# Antibody variants against an iron-only hydrogenase system regulator

Our target is the iron-only hydrogenase system regulator from Bacillota: MEKDTAKEAAKEATKLAVIAIVVECEESVRELNELLHGWSNYIIGRMGIPHRERNVSLISIAMDAPADVISALSGNLGRINGVSAKVAYSKMPQQPVR

Our starting antibody Fv, numbered sequentially along each chain: VH: QVQLQESGPGLVKPSETLSLTCTVSGFPVSKSNWHWVRQAPGKGLEWLGVIKHNGDTYYNTPFTSRLTISVDTSKNQFSLKLSSVTAADTAVYYCARERTNSFQHWGQGTLVTVSS VL: EIVLTQSPDFQSVTPKEKVTITCRASQSVLFPLHWYQQKPDQSPKLLIKHAKTLMSGIPSRFSGSGSGTDFTLTINSLEAEDAATYYCQQSYTKVITFGQGTKLEIK

Computed backbone of the complex, before any changes:
């Protein structure tokens, strides 16, 4: 029972981040929402503002997740037509155990 | 309905460049992510790379120095070039369209044989 | 690179039986894990996306389960037309990988 706690903490360490998402193809919003649903256990908040006159949507996703999970969501979002995503991380130290 | 069709030479000499084109109908080539996947005879599927809707490319590690994927929007096509081929590059080559991170549309495949 | 290891490589099965194919990832891929069926001389066909979502037009005898590293494709009451090679594929990372394949034959 020596170092298993350290392995669990490292495995479960999470970061706080915001993903800034720009959707320039309204037809892709459904695909984006399907994708976000799959990450819903890691999303702690969402805000979206449509700008219908320019056919653009601006979306922010707040996350508490391991770094690879955040990176994977960002990468998967960027594969959707007309979708751009950028991640901003909190400077706070990683938190063990969630 | 989206359809993909591979075309190109079926025979390529060693050390030369394998060149294939995928013709897309029913969807703009500029608005999706397009992949190349190959399958050597009797073997499994091997992902080669992608050209994304924004024009960026990403290649499987063994192919980074030999593979180029490009798009031609005027013909609604995307293409593969694989340089310095050997017999190990003999395979059926598929083009595929990504949707929701999975390959939902595939071409019929075209066999390319690398032989003297 | 994420390695996907399928089990078994080959299985000879009797119609109407339940078939289970596993896919084990070398590290967690969460749920972007997909299953394809490929019949001889045909292109692969997507059966299940995101571990569990059955594609339109695929018979309900097919199902998927699992998350993280261990995934399963199940065929309940095998039909003769299900003789094919099955592949898992992950799209969690930028480098996409396939399992080595599982060939099913009918006894």
């Amino acid at each position: 029972m020596e170092k298993d706690t350290a392995k669990e903490a490292a495995k479960e360490a999470t970061k706080l981040a915001v993903i800034a998402i720009v959707v320039e193809c309204e037809e892709s919003v459904r695909e984006l929402n399907e994708l976000l649903h799959g990450w819903s256990n890691y999303i702690i908040g969402r805000m979206g503002i449509p700008h219908r006159e320019r056919n653009v949507s601006l979306i922010s996703i707040a996350m508490d997740a391991p770094a690879d999970v955040i990176s994977a969501l960002s990468g998967n979002l960027g594969r959707i037509n007309g979708v751009s995503a950028k991640v901003a991380y909190s400077k706070m130290p990683q938190q063990p155990v969630r | 309905q989206v359809q993909l069709q591979e075309s190109g030479p079926g025979l390529v000499k060693p050390s030369e460049t394998l060149s294939l084109t995928c013709t897309v109908s029913g969807f703009p080539v500029s608005k999706s992510n397009w992949h190349w996947v190959r399958q050597a005879p009797g073997k499994g599927l091997e992902w080669l790379g992608v050209i994304k809707h924004n024009g960026d490319t990403y290649y499987n590690t063994p192919f980074t120095s030999r593979l180029t994927i490009s798009v031609d929007t005027s013909k609604n096509q995307f293409s593969l070039k694989l340089s310095s081929v050997t017999a190990a590059d003999t395979a059926v080559y598929y083009c595929a369209r990504e949707r929701t991170n999975s390959f939902q549309h595939w071409g019929q495949g075209t066999l390319v044989t690398v032989s003297s | 690179e994420i390695v996907l290891t399928q089990s078994p490589d080959f299985q000879s099965v009797t119609p109407k039986e339940k078939v289970t194919i596993t896919c084990r990832a070398s590290q967690s891929v969460l749920f972007p894990l997909h299953w394809y069926q490929q019949k001889p001389d045909q292109s692969p066909k997507l059966l299940i996306k995101h571990a569990k979502t059955l594609m339109s037009g695929i018979p309900s005898r097919f199902s998927g389960s699992g998350s993280g590293t261990d995934f399963t494709l199940t065929i309940n009451s095998l039909e003769a037309e299900d003789a094919a090679t099955y592949y898992c594929q992950q799209s969690y990372t930028k480098v996409i990988t396939f399992g080595q394949g599982t060939k099913l034959e009918i006894k």

Every structure and outcome here is a computed prediction, with nothing measured in the lab.

## Trial 1: H:p.Asn101Thr and L:p.Tyr92Phe

Were the binder to take on these heavy-chain (H:) and light-chain (L:) edits, the predicted result would be a loss of binding. At the start, H:Asn101 in CDR-H3 hydrogen-bonds to the target's Asn76 (target residues carry no prefix). L:Tyr92 in CDR-L3 hydrogen-bonds to Asp68 and rests against Ala72. The variant cannot be placed reliably, so the starting design remains our incumbent, the best so far.

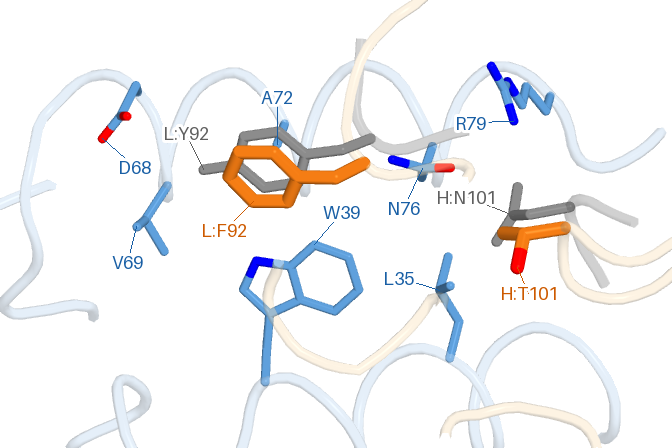
L:p.Tyr92Phe and H:p.Asn101Thr, with old side chains gray, new ones orange, and target residues including Asp68 and Asn76 blue. These views use one predicted model apiece and draw its polar contacts as dashes; some don't hold up in repeat predictions, and the text doesn't count them.

## Trial 2: H:p.Thr100Ser and L:p.Tyr92Phe

Adding this pair should make modelled binding weaker. H:Thr100 in CDR-H3 lies against Glu31 and hydrogen-bonds to it through its own backbone. We remove a methyl there and a hydroxyl from L:Tyr92, but cannot separate their effects, and the new pose is uncertain. We keep neither.

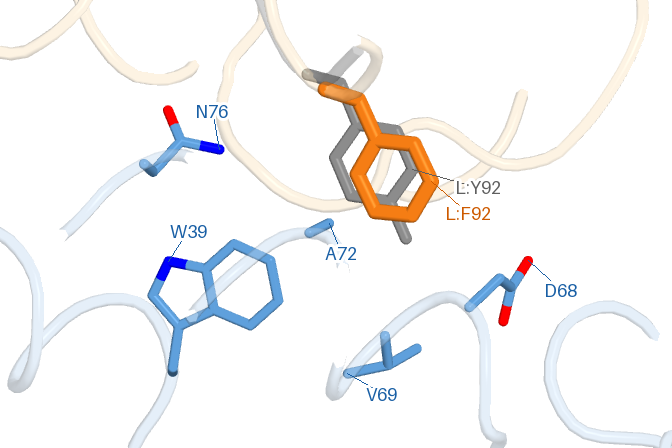
L:p.Tyr92Phe beside the target's Trp39, Asp68 and Ala72.

## Trial 3: H:p.His53Met and H:p.Asn101His

With these edits, predicted affinity decreases sharply. H:His53 in CDR-H2 hydrogen-bonds to the backbone of Gly78 and Ile80 and touches Asn81. Methionine cannot reproduce those bonds, while histidine at H:101 may suit Asn76 poorly. No dependable structure settles the matter, and the incumbent stands.

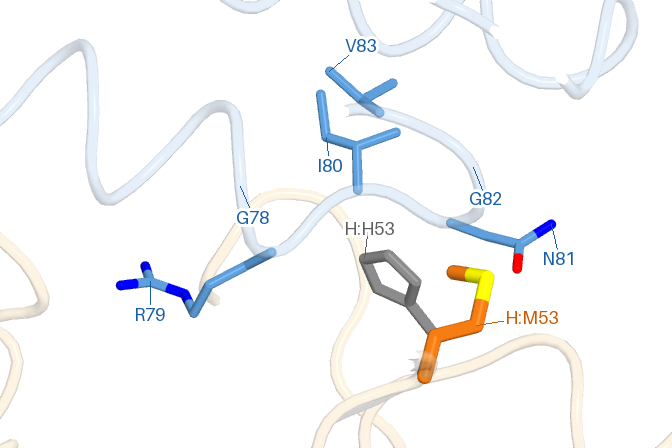
H:p.His53Met, laid onto the incumbent's pose, near the target's Gly78, Ile80 and Asn81.

## Trial 4: H:p.Asn101Tyr

Were the binder to take on tyrosine here, we would expect a loss of binding. The small amide that bonds to Asn76 gives way to a ring with a distant hydroxyl. Perhaps that geometry cannot preserve the bond, though we lack a trustworthy pose to check. Asparagine stays.

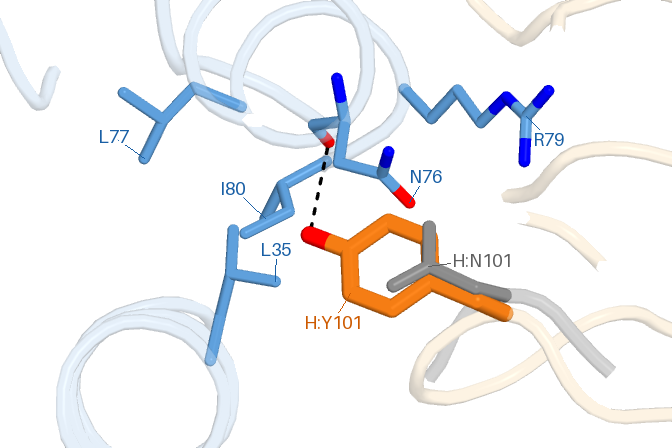
H:p.Asn101Tyr among the target's Leu35, Asn76 and Arg79.

## Trial 5: L:p.Tyr92Glu and L:p.Thr93Tyr

Adding these CDR-L3 edits is predicted to make binding weaker. Glutamate removes the ring lying on Ala72 and may bring a repulsive charge toward Asp68. L:Thr93 only grazes Arg79 beforehand, but a bulky replacement could matter too. The new contacts are unresolved, and we drop both edits.

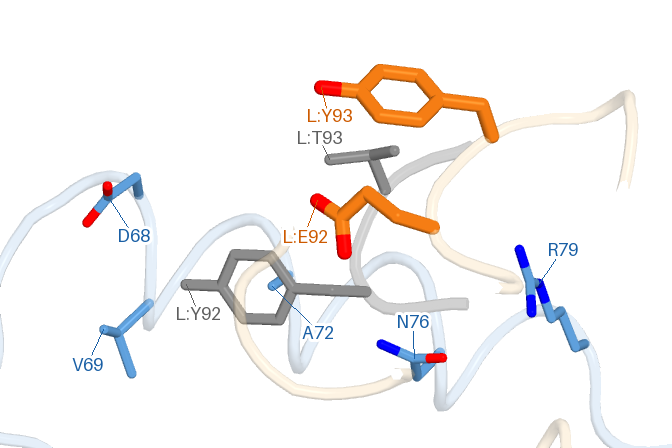
L:p.Tyr92Glu and L:p.Thr93Tyr with the target's Asp68, Ala72 and Arg79.

## Trial 6: L:p.Tyr92Phe

With this edit alone, affinity is expected to decrease. Now the only thing missing is the tyrosine hydroxyl. Its bond to Asp68 is the natural explanation, although that remains an inference because the variant has no reliable pose. We keep tyrosine.

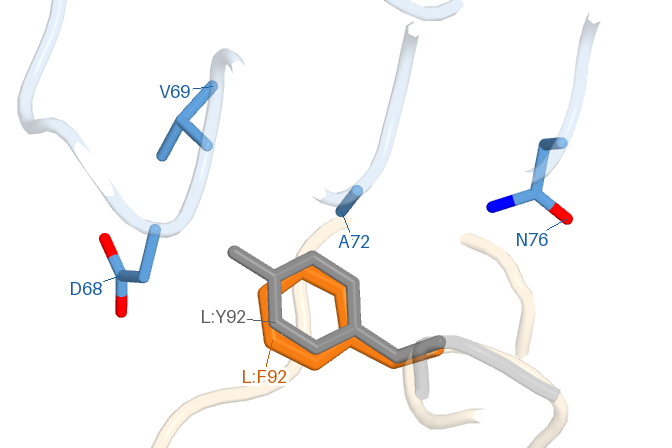
L:p.Tyr92Phe facing the target's Asp68, Val69 and Ala72.

## Trial 7: H:p.Asn101Trp

Were the binder to take on tryptophan, the computed result would be an improvement in binding. Where asparagine reaches only Asn76, tryptophan hydrogen-bonds to both its side chain and backbone while also covering Glu31, Leu35, Arg79 and Ile80. L:His50 gains contact with Glu34 as well. The indole seems to combine broad packing with a well-placed donor, as tyrosine presumably cannot. This becomes the incumbent.

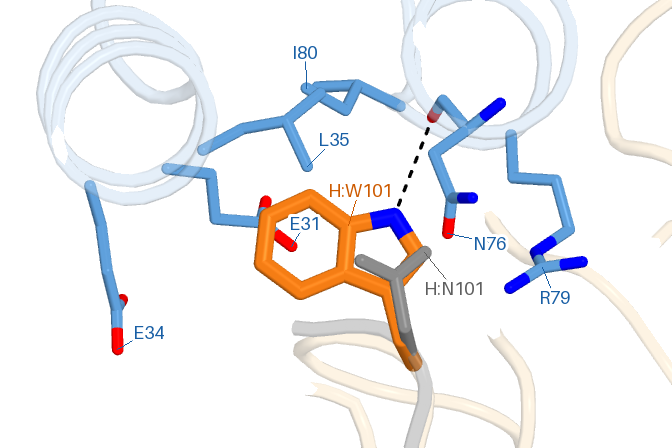
H:p.Asn101Trp amid the target's Glu31, Leu35, Asn76, Arg79 and Ile80.

## Trial 8: H:p.His53Ser and L:p.Lys49Arg

Adding these two should weaken predicted binding. Serine is probably too short to replace histidine's bonds to the Gly78 and Ile80 backbone. Framework residue L:Lys49, now only brushing Glu34, keeps its charge as arginine. With the pose uncertain and the edits paired, we cannot assign blame. Neither goes forward.

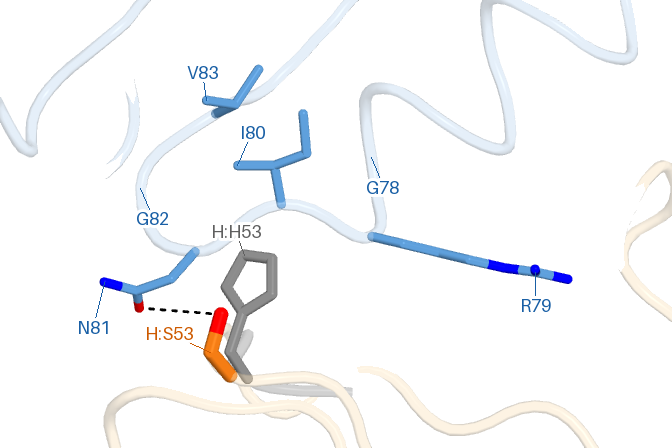
H:p.His53Ser beside the target's Gly78, Ile80 and Asn81.

## Trial 9: L:p.Leu30Asp

With aspartate here, computed affinity stays roughly put. L:Leu30 in CDR-L1 nestles against Trp39 and Tyr42, whereas aspartate hydrogen-bonds to Tyr42. Elsewhere, H:Glu98 loses its packing against Arg79. The new polar contact may about repay those losses, and the incumbent keeps leucine.

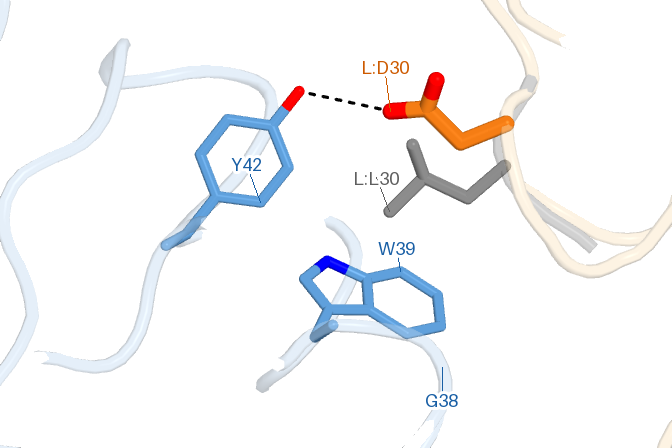
L:p.Leu30Asp next to the target's Trp39 and Tyr42.

## Trial 10: H:p.Lys31Tyr

Were the binder to take on this CDR-H1 edit, the predicted loss of binding would be large. H:Lys31 makes only glancing contact with Asn81, and the variant yields no convincing complex. The contacts do not explain so big an effect. We retain lysine.

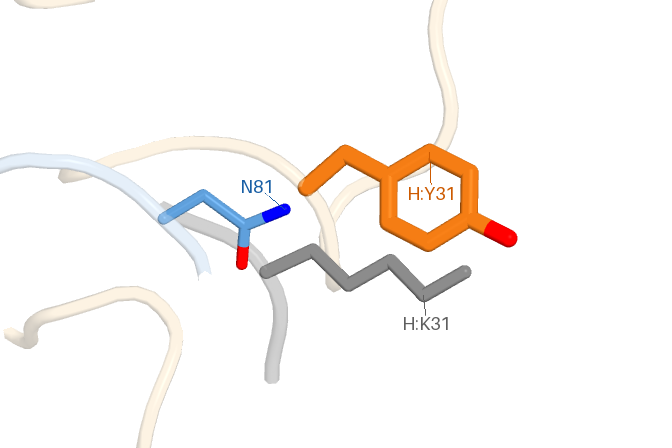
H:p.Lys31Tyr near the target's Asn81.

## Trial 11: H:p.Asn33Gln

Adding this edit should make modelled binding much weaker. H:Asn33 in CDR-H1 hydrogen-bonds to the backbone of Arg79. Glutamine offers the same amide one methylene farther out, which may overshoot a partner with little freedom to move. Its actual placement is unclear, and we discard it.

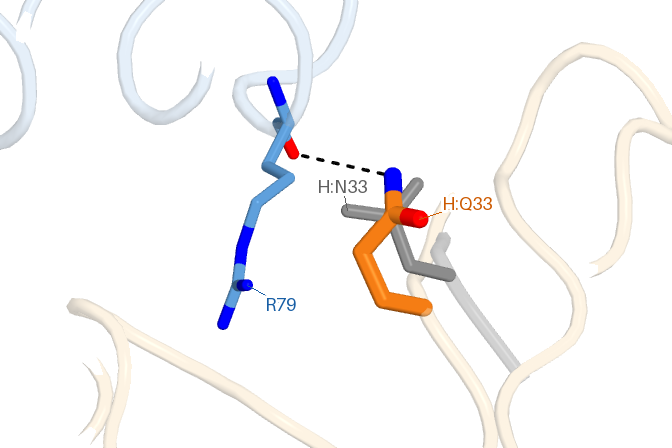
H:p.Asn33Gln beside the target's Arg79.

## Trial 12: L:p.Ser91Trp

With tryptophan at this CDR-L3 position, expected affinity falls steeply. L:Ser91 bonds to Arg79 through its own backbone, which tryptophan could in principle do too. The large ring may instead crowd the loop out of position, though no credible pose confirms that. Serine stays.

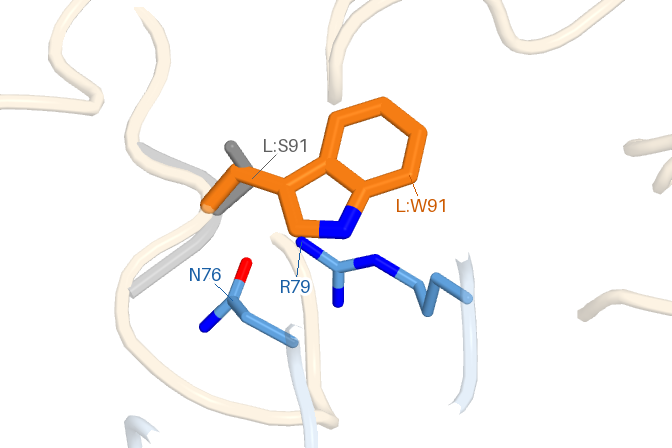
L:p.Ser91Trp, laid onto the incumbent's pose, with the target's Asn76 and Arg79.

## Trial 13: H:p.Trp101Thr and L:p.Leu30Glu

Were the binder to take on both edits, we would predict a loss of binding. Threonine shrinks tryptophan's broad footprint to Asn76 alone, without hydrogen bonds. Glutamate trades leucine's packing for a bond to Tyr42. L:Phe31 also loses Leu35, and L:His50 loses Glu34. Since aspartate makes a similar trade harmlessly, we may suspect H:101, but this pair cannot prove it. The incumbent holds.

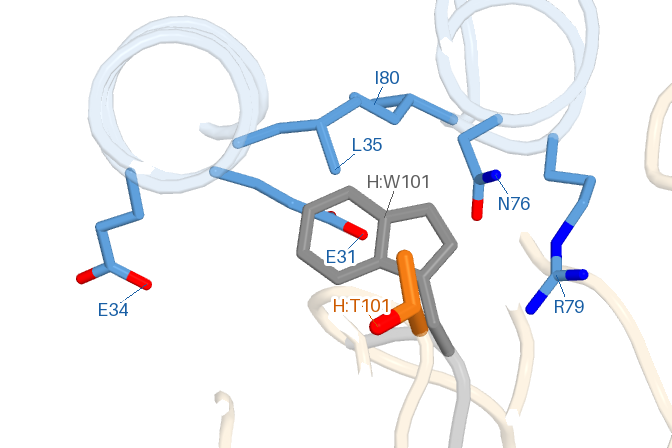
H:p.Trp101Thr among the target's Leu35, Asn76 and Ile80.

## Trial 14: L:p.Tyr92Trp

Adding this larger ring is expected to make binding far weaker. In the incumbent, L:Tyr92 sits against Trp39 and Ala72, with its backbone bonded to Asn76. Tryptophan cannot be positioned with confidence. Recalling phenylalanine, we infer that this site needs tyrosine's particular shape and polarity, and tyrosine remains.

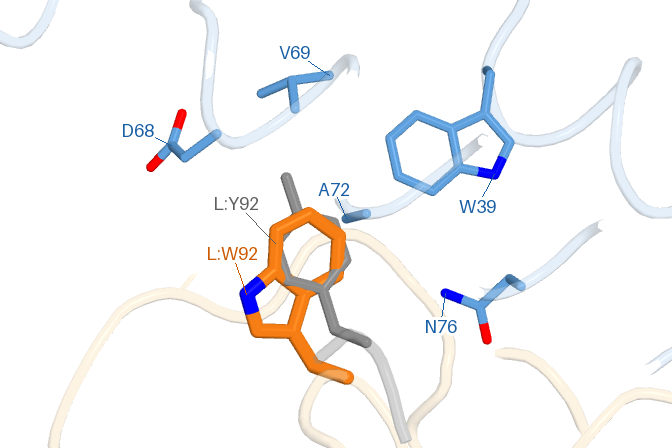
L:p.Tyr92Trp near the target's Trp39, Ala72 and Asn76.

## Trial 15: H:p.Thr100Tyr and H:p.Trp101Asn

With these neighbouring edits, predicted affinity increases greatly. H:Tyr100 preserves threonine's backbone bond and packing with Glu31 and extends to Glu34, plausibly laying its ring along the glutamates' carbon chains. H:Asn101 gives up tryptophan's broad contacts but still bonds to Asn76.

This is our new incumbent. Notice that it differs from the start only by H:p.Thr100Tyr, so that edit earns the credit for the gain over the start. We cannot say how it would fare beside H:Trp101.

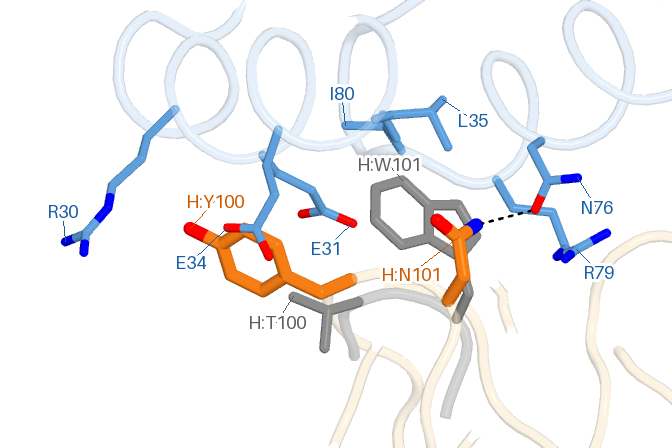
H:p.Thr100Tyr and H:p.Trp101Asn with the target's Glu31, Glu34 and Asn76.

## Trial 16: H:p.Lys52Leu and L:p.Pro32Leu

Were the binder to take on both leucines, modelled binding would improve. H:52 in CDR-H2 only skims the target before and after, and L:32 in CDR-L1 meets Trp39 either way. Packing against Arg79 shifts from H:Asn33 and H:Glu98 to H:His53, while L:His50 loses a bond to Glu34. Leucine may fit Trp39 better, but the contacts offer no clear explanation. Both edits enter the incumbent.

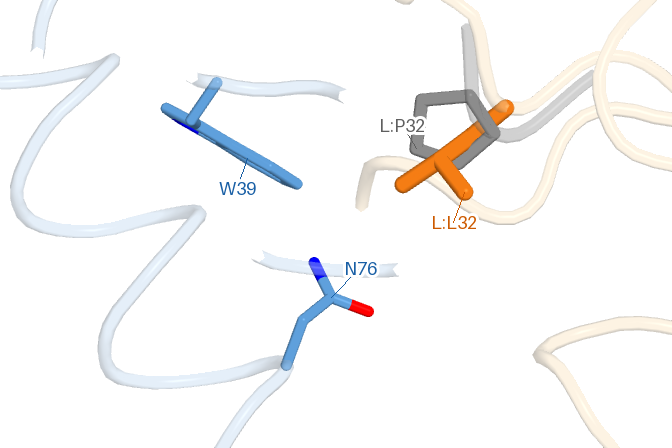
L:p.Pro32Leu with the target's Trp39 and Asn76.

## Trial 17: H:p.Tyr100Ser and L:p.Tyr92Phe

Adding this pair should make computed binding weaker. Serine keeps the backbone bond to Glu31 but forfeits tyrosine's packing, which now spans Arg30, Glu31 and Glu34. Phenylalanine keeps Ala72 but loses Trp39 and the backbone bond to Asn76. Both edits plausibly contribute, and we adopt neither.

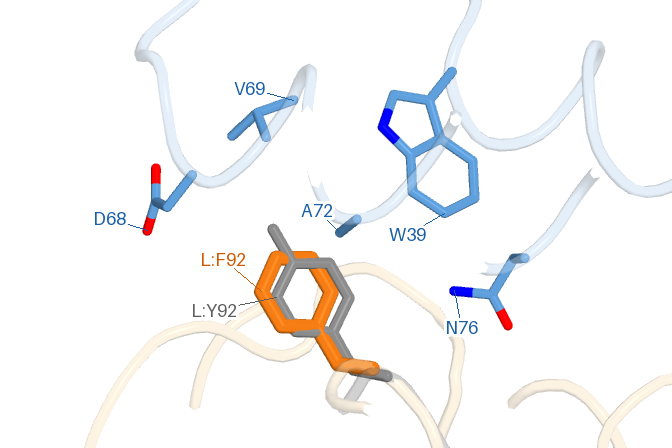
L:p.Tyr92Phe alongside the target's Trp39, Ala72 and Asn76.

## Trial 18: H:p.Asn33Asp and H:p.Tyr100Thr

With these edits, affinity is predicted to decrease sharply. Aspartate lacks asparagine's donor group, which may be why the bond to the Arg79 backbone disappears. Threonine holds Glu31 but lets go of Arg30 and Glu34. H:His53 also loses Gly78, Ile80 and Asn81. New contacts from H:Leu52 to Arg79 and L:Ser91 to Asn76 apparently cannot compensate, so the incumbent stands.

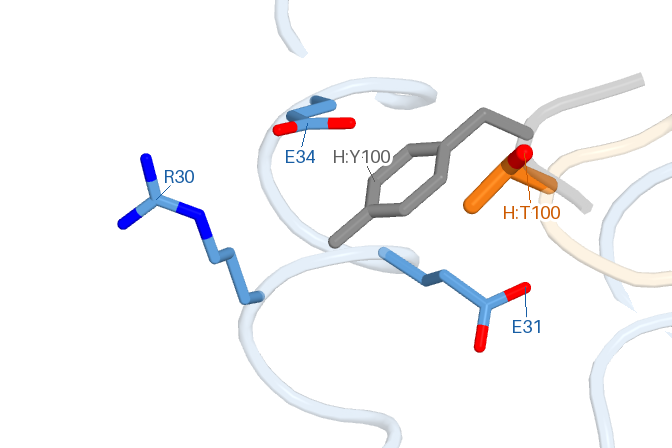
H:p.Tyr100Thr beside the target's Arg30, Glu31 and Glu34.

## H:p.Lys52Leu, H:p.Thr100Tyr and L:p.Pro32Leu together

Our best design comes from trial 16, with a confidently modelled interface and far better predicted binding than the start: VH: QVQLQESGPGLVKPSETLSLTCTVSGFPVSKSNWHWVRQAPGKGLEWLGVILHNGDTYYNTPFTSRLTISVDTSKNQFSLKLSSVTAADTAVYYCARERYNSFQHWGQGTLVTVSS VL: EIVLTQSPDFQSVTPKEKVTITCRASQSVLFLLHWYQQKPDQSPKLLIKHAKTLMSGIPSRFSGSGSGTDFTLTINSLEAEDAATYYCQQSYTKVITFGQGTKLEIK

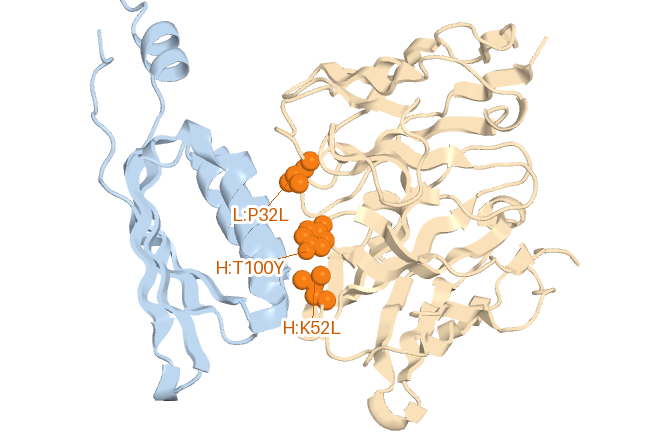
The final complex, with target pale blue, binder pale orange, and side chains that differ from the start as orange spheres.

So what does this target want? The predictions favor tyrosine at H:100, covering the helical Arg30, Glu31 and Glu34, and tyrosine at L:92, against Trp39 and Ala72. At H:101 they favor a side chain that hydrogen-bonds to Asn76: asparagine or, beside H:Thr100, tryptophan.

Around Arg79, they favor precise polar partners, with H:Asn33 and H:His53 bonding to target backbone and H:Glu98, never varied, supplying a salt bridge. Around Trp39, the favored surface is hydrophobic: L:Leu30, L:Phe31 and L:Leu32. L:30 tolerates aspartate, though, and L:Leu32 is supported only together with H:Leu52.

Finally, the predictions disfavor tyrosine at H:31 or H:101, tryptophan at L:91, a longer amide at H:33, and even aromatic substitutes for L:Tyr92.